The target is a Tox-ART-HYD1 domain-containing protein, or possibly one domain of it.

Target sequence: MIVYHYTSEKAYNQIMRTREFYPSFFSTALDAAYGEGWYFTDLPPSSSDKELYQLWGQPVPERVKRYLMFDIDESLLQNTRTHVYRLPLETIEGRILKLNLRYTLQRRIVIRFIEGGER

Starting minibinder: MTLKERAQELIRRIGEASTEAERDRYAAQLFEIIPKLSKSEKIDLAAELEGGDIETQRRYSEAGRRYLARQ

Predicted starting complex, target first:
């Protein structure tokens, strides 16, 4: 499924420069029980700021400026709440999601980075 | 010093520490603090870490993994 990680300009530039996306060890979504991993939404960049702010339950203007777009097999994602998906930390050997890699399972691509962008 | 400020300091020390043992000690203290933080505080810390120094992120991730494996 197509999913997005919304982030700040600073974090976006660093991730795009290094091609390394480190996991969050804080559950920053409203569902603190879900834990470590990579967090995504299915809300596209055409969504309003107000729609994206619902993901955090508060305005976060510095965090909705840039996005990373991925295609991830739904079977790897945990739907933690409406529009919020977690890729568990253990899914990625080495615990770093590398933008230059296409991850495979049973000879099928299950994770790939598509593009970064600005809203 | 607030708990959030203490967590920020621990993250910085994880990034700067010269030994893995020191980093693991700081990470243990940090993970004991995290559950006591508000949602807003966790959001701020996550954003700071994600936008922060790449070596700090790597060291934090590795120390956190070791901490969780011991639990």
């Amino acid at each position: 499924m197509i999913v997005y990680h919304y982030t700040s300009e600073k974090a976006y530039n660093q991730i795009m420069r290094t091609r390394e996306f480190y996991p969050s060890f804080f559950s920053t979504a409203l569902d603190a029980a879900y834990g470590e991993g990579w967090y995504f939404t299915d809300l596209p960049p055409s969504s309003s700021d107000k729609e994206l702010y619902q993901l955090w339950g508060q305005p976060v203007p510095e965090r909705v400026k840039r996005y990373l777009m991925f295609d991830i097999d739904e079977s790897l994602l945990q739907n933690t709440r409406t529009h919020v998906y977690r890729l568990p930390l253990e899914t990625i050997e080495g615990r770093i999601l590398k933008l230059n890699l296409r991850y495979t399972l049973q000879r099928r691509i299950v994770i790939r980075f598509i593009e970064g962008g600005e809203r | 010093m607030t708990l959030k400020e203490r967590a920020q300091e621990l993250i910085r020390r994880i990034g700067e520490a010269s030994t893995e043992a020191e980093r693991d000690r700081y990470a243990a203290q940090l993970f004991e603090i995290i559950p006591k933080l508000s949602k807003s505080e966790k959001i701020d810390l996550a954003a700071e870490l994600e936008g922060g120094d790449i070596e700090t992120q790597r060291r934090y991730s590795e120390a956190g993994r070791r901490y969780l494996a011991r639990q």

Every structure and binding outcome here is a computational prediction, and none comes from an assay.

Does a mutant with Leu45 to Phe and Glu50 to Asp, both in the binder's third helix, retain, exceed or fall short of the starting design's predicted binding?

Prediction: It falls short, and both changes are dropped. One enlarges a hydrophobic side chain and the other shortens an acid, but neither design docks reliably, so contacts cannot explain the difference.

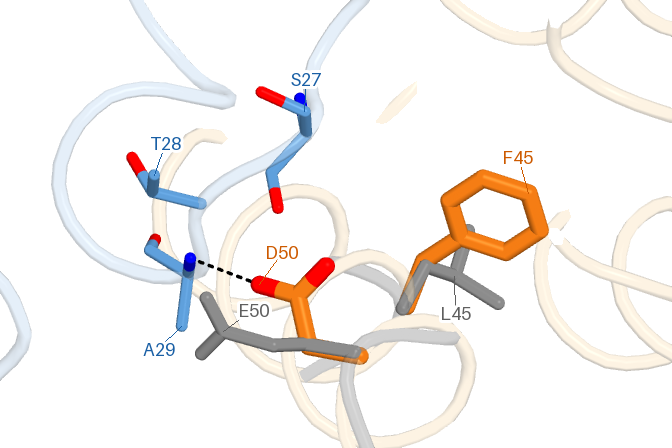
Leu45 to Phe and Glu50 to Asp near target Ser27, Thr28 and Ala29, with the old binder overlaid on the new pose, old side chains gray, new ones orange and target residues blue. In every panel, a dashed line is a polar contact in that particular model; only those that persist from model to model count as bonds in the text.

Would Lys42 to Asn in helix 3, with Ile54 to Ala in helix 4, give the target a stronger predicted partner than the best design so far?

Prediction: No, a weaker one. The binder gives up a positive charge and some hydrophobic bulk, and still has no dependable placement from which to infer a cause.

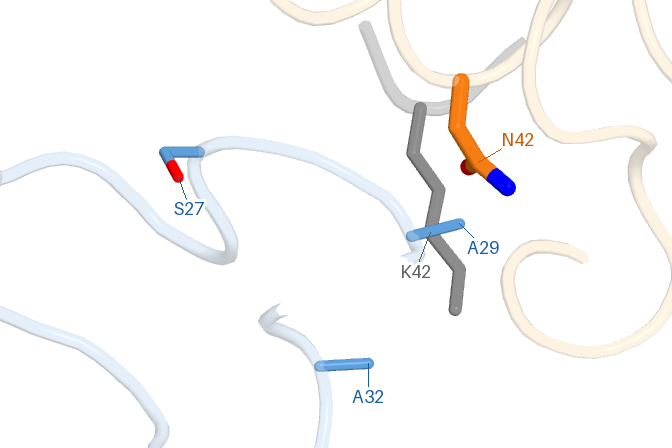
Lys42 to Asn, with target Ser27, Ala29 and Ala32.

How does a mutant with Glu50 to Tyr and, in helix 4, Tyr60 to Ala stack up against the best design so far?

Prediction: Behind it. An aromatic ring is added to one helix and removed from another, but the docking remains too uncertain to interpret. The starting design stays.

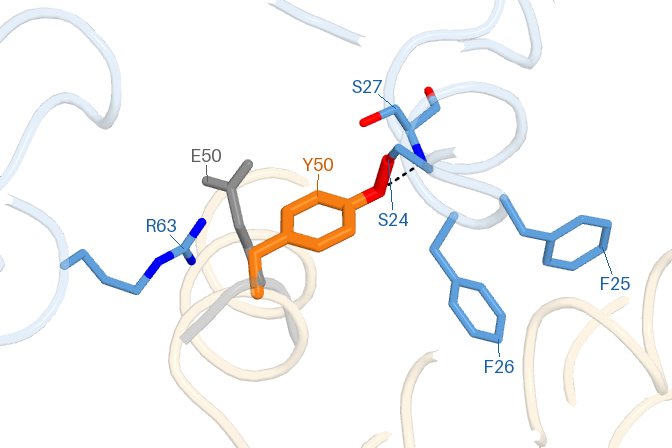
Glu50 to Tyr near target Phe25, Phe26 and Arg63, with the old binder overlaid on the new pose.

Which label fits Ser61 to Thr, in helix 4: beneficial, detrimental or neutral?

Prediction: Beneficial, by a large margin, and the change is carried forward. The binder now takes a well-defined position, with Thr61 resting against Pro23 and Phe25 in a target loop. Threonine keeps serine's hydroxyl and adds a methyl group, which plausibly gives those nonpolar rings more surface to meet.

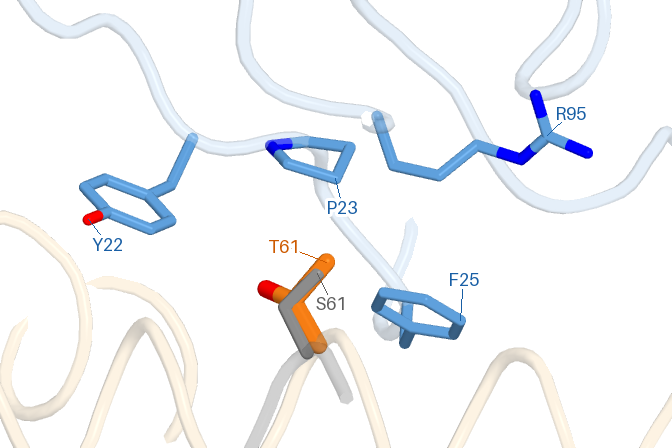
Ser61 to Thr, with target Tyr22, Pro23, Phe25 and Arg95.

With Ile43 to Tyr and Glu50 to Asn in helix 3, does the mutant retain, exceed or fall short of the predicted binding of the best design so far?

Prediction: It falls far short, and no longer docks convincingly. In the Thr61 design, Ile43 lies against the target's Thr28, Trp56 and Gln58, while Glu50 hydrogen-bonds to His5 and Thr7 on a target strand and touches Ala11. Tyrosine may be too bulky, or the shorter, uncharged asparagine may miss those partners.

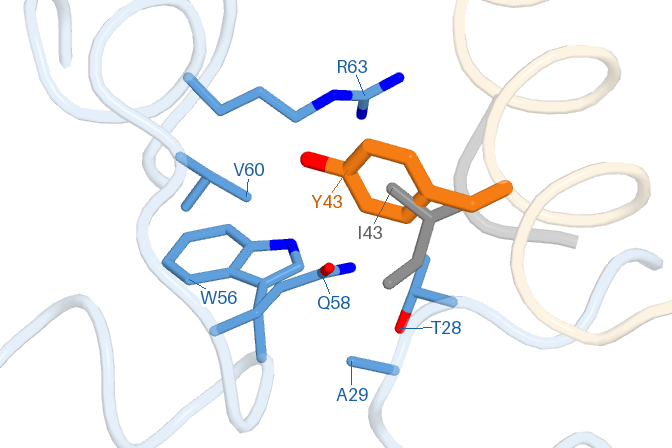
Ile43 to Tyr, with target Thr28, Trp56 and Gln58.

Would Ile34 to Met in helix 2, with Leu49 to Lys in helix 3, make a stronger predicted partner than the best design so far?

Prediction: No, a much weaker one, with no settled position. Ile34 sits against the target's Phe26 and Leu49 grazes it. A charge at 49 may spoil the ring's hydrophobic surroundings, though methionine's part cannot be separated.

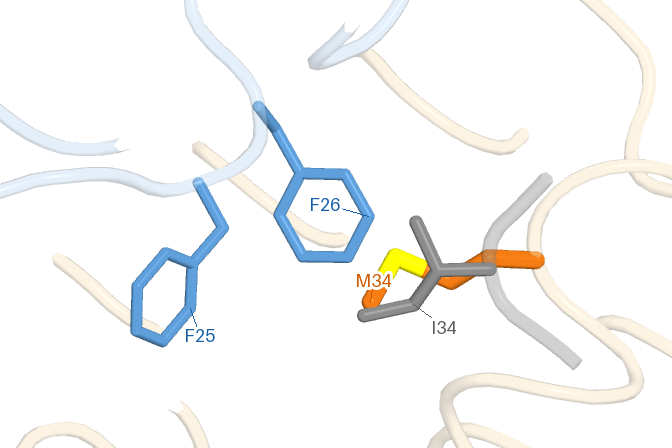
Ile34 to Met, with target Phe25 and Phe26.

How does Ala46 to Asn in helix 3, with Arg65 to Gln in helix 4, compare with the best design so far?

Prediction: Roughly level, and neither change is kept. Asn46 retains alanine's contact with target Phe26 and Thr28 and adds a hydrogen bond to Ser24. Gln65 meets target Arg95 as arginine does. Target Gln14 trades a bond with binder Gln57 for one with the Glu50 backbone. An added hydrogen bond need not pay, perhaps because polar groups must shed water to form it.

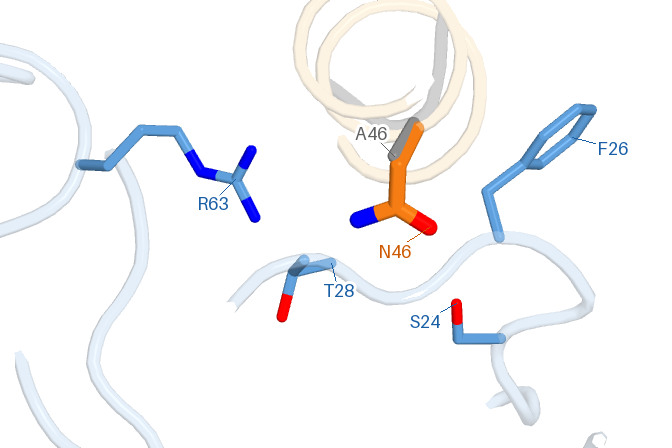
Ala46 to Asn, with target Ser24, Phe26 and Thr28.

Is Lys39 to Asn in helix 3, with Tyr60 to Val, beneficial, detrimental or neutral?

Prediction: Beneficial, and both changes are carried forward. Lys39 touches target Leu30 and bonds to the Trp56 backbone, whereas the shorter Asn39 bonds to the Ala29 backbone. Val60 gives up tyrosine's contact with target Phe25. Elsewhere, binder Ile54 reaches Thr18, Thr61 reaches Arg95, and the Glu50 backbone replaces Gln57 as the partner of target Gln14. The binder may be seating itself better, but neither change can take sole credit.

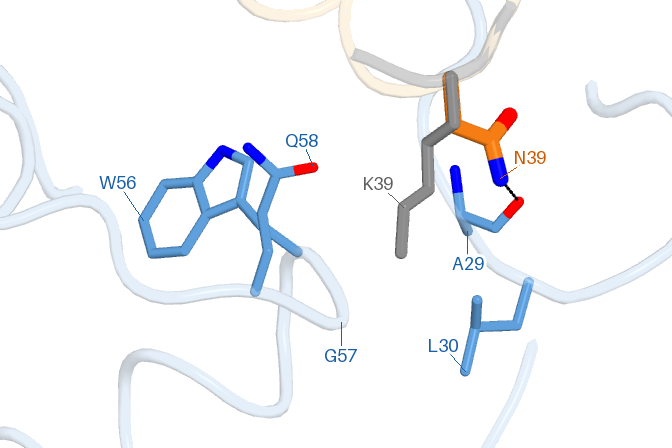
Lys39 to Asn, with target Ala29, Leu30 and Trp56.

Does Ile34 to Leu, with Lys42 to Pro, retain, exceed or fall short of the predicted binding of the best design so far?

Prediction: It falls far short. Leu34 still meets target Phe26, and Pro42 presses on Ser27 and Thr28, which lysine only brushes. However, binder Asn39 loses its bond to Ala29, and Ile43 loses both its contact with Gln58 and its backbone bond to Arg63. Proline lacks a backbone NH and may distort helix 3, which carries both residues.

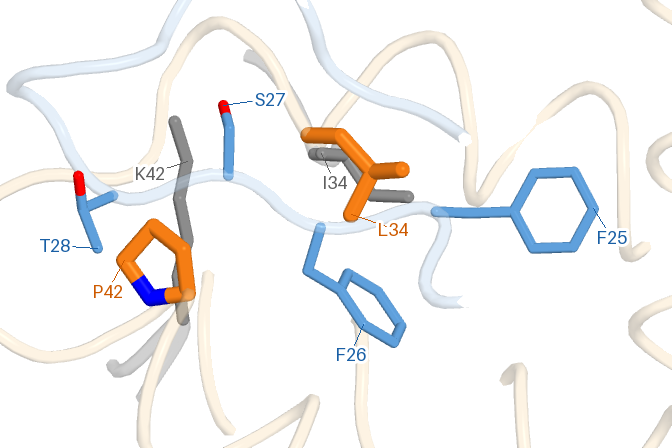
Ile34 to Leu and Lys42 to Pro, with target Phe26, Ser27 and Thr28.

Would Asp53 to Pro, in the loop between helices 3 and 4, give a stronger predicted partner than the best design so far?

Prediction: No, an equivalent one, so the change is set aside. Both residues only skim target Gln14, suggesting that this peripheral position needs no charge and accepts a rigid ring.

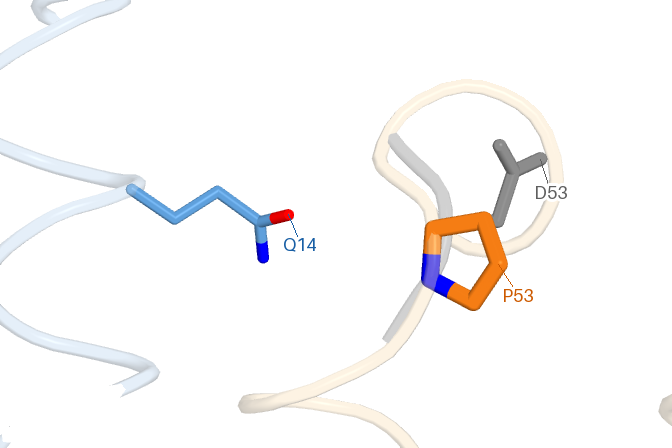
Asp53 to Pro, with target Gln14.

How does Gly52 to Tyr, in the same loop, stack up against the best design so far?

Prediction: Far behind it. The backbone bond to target Gln14 survives, but the ring gains no contact and binder Thr61 parts from Arg95. That hardly explains so large a drop. The turn may need backbone angles that glycine adopts most easily.

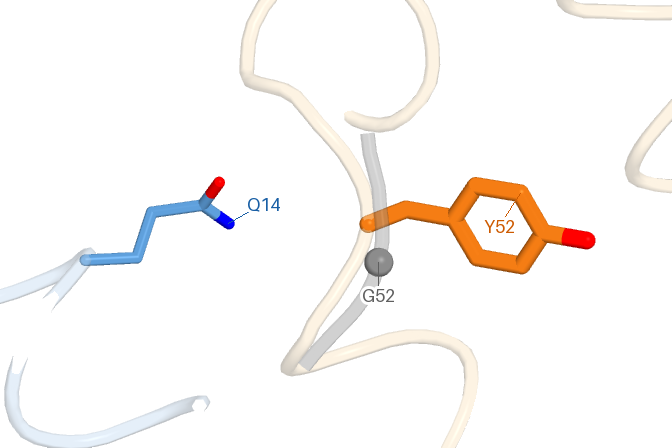
Gly52 to Tyr, with target Gln14.

Which label suits Gln57 to Asn with Thr61 to Val, both in helix 4: beneficial, detrimental or neutral?

Prediction: Strongly detrimental. Asn57 keeps glutamine's contact with target Tyr22. Val61 stays on Pro23 and Phe25 and swaps Arg95 for Tyr22. Valine has threonine's shape without its hydroxyl, which may matter, but these similar contacts leave the loss largely unexplained.

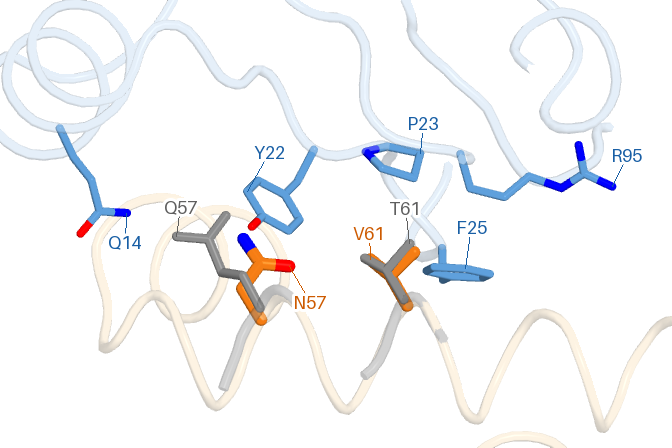
Gln57 to Asn and Thr61 to Val, with target Tyr22, Pro23, Phe25 and Arg95.

Does Glu50 to Met, with Gln57 to Phe, retain, exceed or fall short of the predicted binding of the best design so far?

Prediction: It falls far short, and its placement becomes uncertain. Methionine cannot reproduce glutamate's hydrogen bonds to target His5 and Thr7, and phenylalanine may crowd target Tyr22, where Gln57 rests. Either could be responsible.

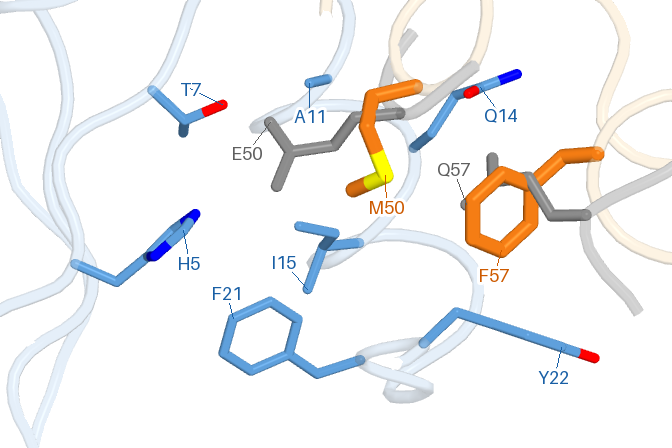
Glu50 to Met and Gln57 to Phe, with target His5, Thr7 and Tyr22.

Would Gln57 to Phe with Leu68 to Phe, also in helix 4, make a stronger predicted partner than the best design so far?

Prediction: No, a far weaker one that docks unreliably. Leu68 fits against target Phe25 and Glu36, where a rigid ring may be awkward. The drop occurs with Glu50 intact, which adds suspicion to Phe57 without isolating it.

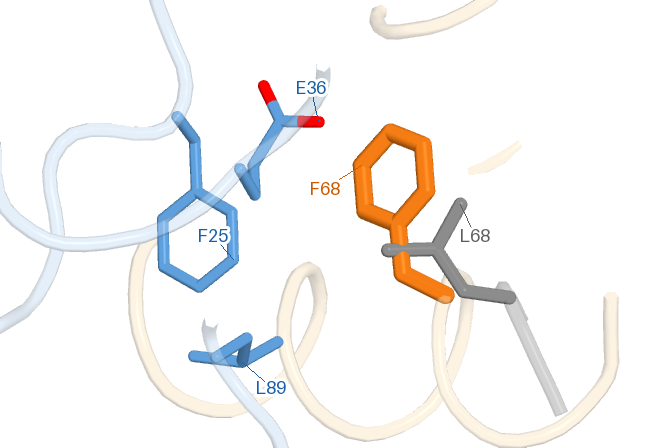
Leu68 to Phe, with target Phe25, Glu36 and Leu89.

How does Leu45 to Phe, with Glu50 to Pro, compare with the best design so far?

Prediction: Far behind it, with no clear binding position. Proline removes the carboxylate that bonds to target His5 and Thr7, and may bend helix 3. Phenylalanine also adds bulk where Leu45 already meets target Phe26.

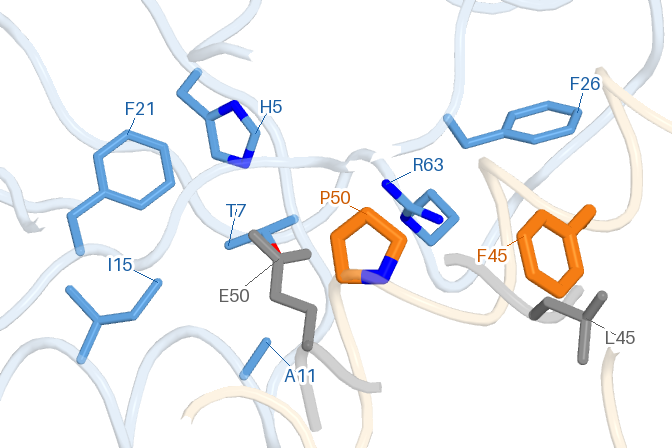
Leu45 to Phe and Glu50 to Pro, with target His5, Thr7 and Phe26.

Is Asn39 to Val, with Thr61 to Val, beneficial, detrimental or neutral?

Prediction: Detrimental, by a wide margin. Val39 touches target Leu30 but cannot make asparagine's bond to the Ala29 backbone, and binder Ile43 loses its backbone bond to Arg63. Val61 keeps threonine's contacts and adds target Tyr22. Extra nonpolar contact seems a poor substitute for the polar groups removed.

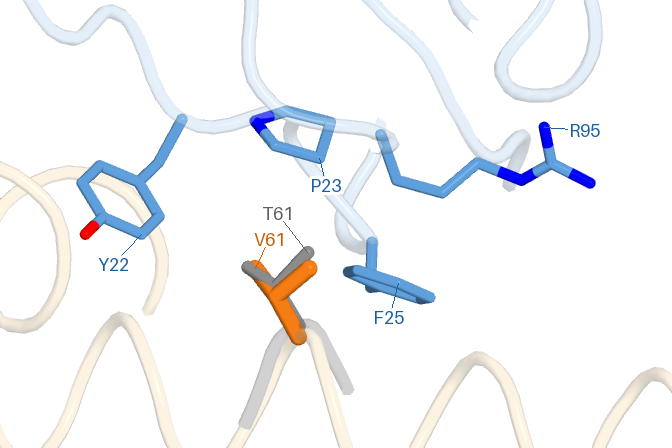
Thr61 to Val, with target Tyr22, Pro23, Phe25 and Arg95.

Does Ile34 to Lys, with Asp53 to Pro, retain, exceed or fall short of the predicted binding of the best design so far?

Prediction: It exceeds it, and both changes are carried forward. Lys34 preserves isoleucine's contact with target Phe26, while its amine bonds to the Phe25 backbone and forms a salt bridge with Glu36. Binder Ile11 and Leu37 also close on Phe26, though Ile54 leaves Thr18 and Leu68 leaves Phe25. Pro53 makes no lasting contact and is neutral alone, so lysine probably supplies the gain, through a charged tip that isoleucine, leucine and methionine lack.

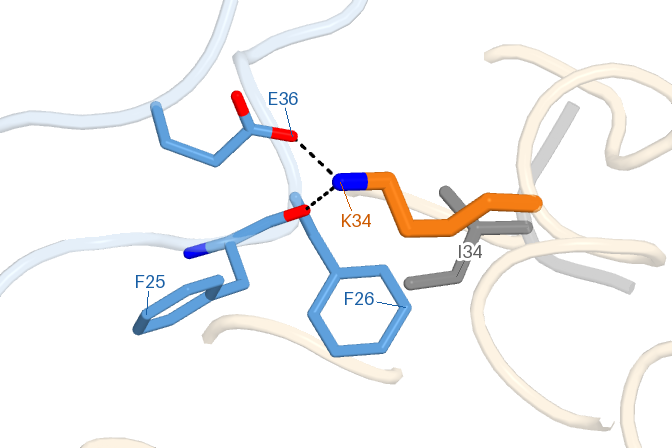
Ile34 to Lys, with target Phe25, Phe26 and Glu36.

Would Ser40 to Phe in helix 3, with Arg58 to Leu in helix 4, give a stronger predicted partner than the best design so far?

Prediction: No, a much weaker one. Leu58 meets target Tyr22 as arginine does. Phe40 leans on target Gln58, which serine only grazes, and binder Ile43 loses that residue along with its backbone bond to Arg63. Binder Ile54 regains Thr18, but Leu37 leaves Phe26. The new ring may push helix 3 out of place.

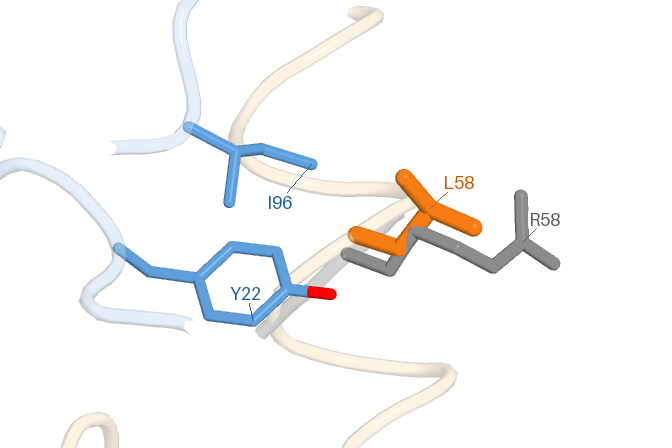
Arg58 to Leu, with target Tyr22 and Ile96.

How does Ile54 to Pro, with Thr61 to Val, stack up against the best design so far?

Prediction: Behind it, and both changes are dropped. Pro54 touches target Gln14 in place of isoleucine's Tyr22, while Val61 holds Pro23 and Phe25 and adds Arg95. Every mutant with Val61 fares worse, which hints that the hydroxyl is useful, although valine is never tested alone.

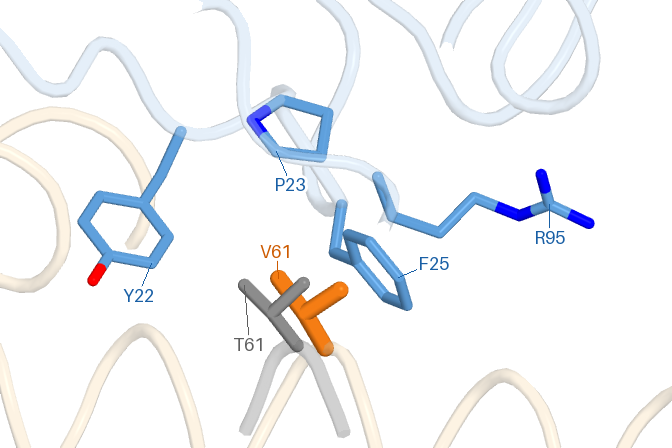
Thr61 to Val, with target Tyr22, Pro23, Phe25 and Arg95.

The best design overall carries Ile34 to Lys, Lys39 to Asn, Asp53 to Pro, Tyr60 to Val and Ser61 to Thr. It has a confidently modelled interface and is predicted to bind far better than the start.

Final sequence: MTLKERAQELIRRIGEASTEAERDRYAAQLFEIKPKLSNSEKIDLAAELEGGPIETQRRVTEAGRRYLARQ

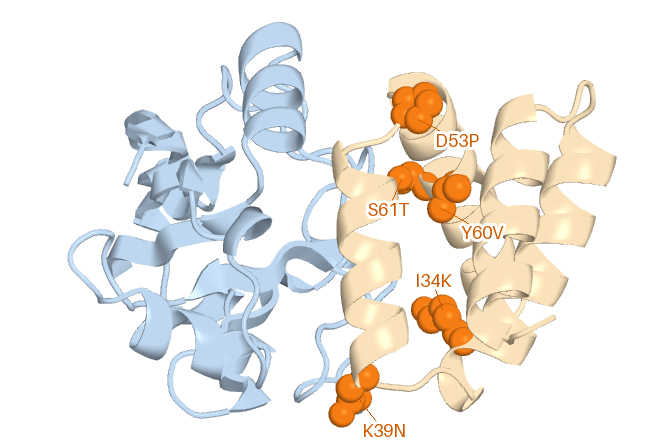
The final complex, with the target pale blue, the binder pale orange and the side chains that differ from the start as orange spheres.

The predictions favor a binder that grips the target's loop from Tyr22 to Phe26. Binder Ile11, Leu30, Leu37, Leu45 and Leu49 give Phe26 hydrophobic surroundings, and Lys34 joins them while pairing with target Glu36. Threonine at 61 suits target Pro23 and Phe25, and binder Ile54, Gln57 and Arg58 cover Tyr22.

Along helix 3, they favor a short polar residue at 39 for the target's Ala29 backbone, isoleucine at 43 against Trp56 and Gln58, and glutamate at 50, which bonds to His5 and Thr7 and pairs with Arg63. Glycine is preferred at 52, while 53 tolerates proline.

They disfavor proline within helix 3, replacing Glu50, valine at 61, and aromatic rings at binder positions 40, 43, 45, 52, 57 and 68. Apart from Gly52 to Tyr, these warnings come from paired changes, so the blame on any one is uncertain.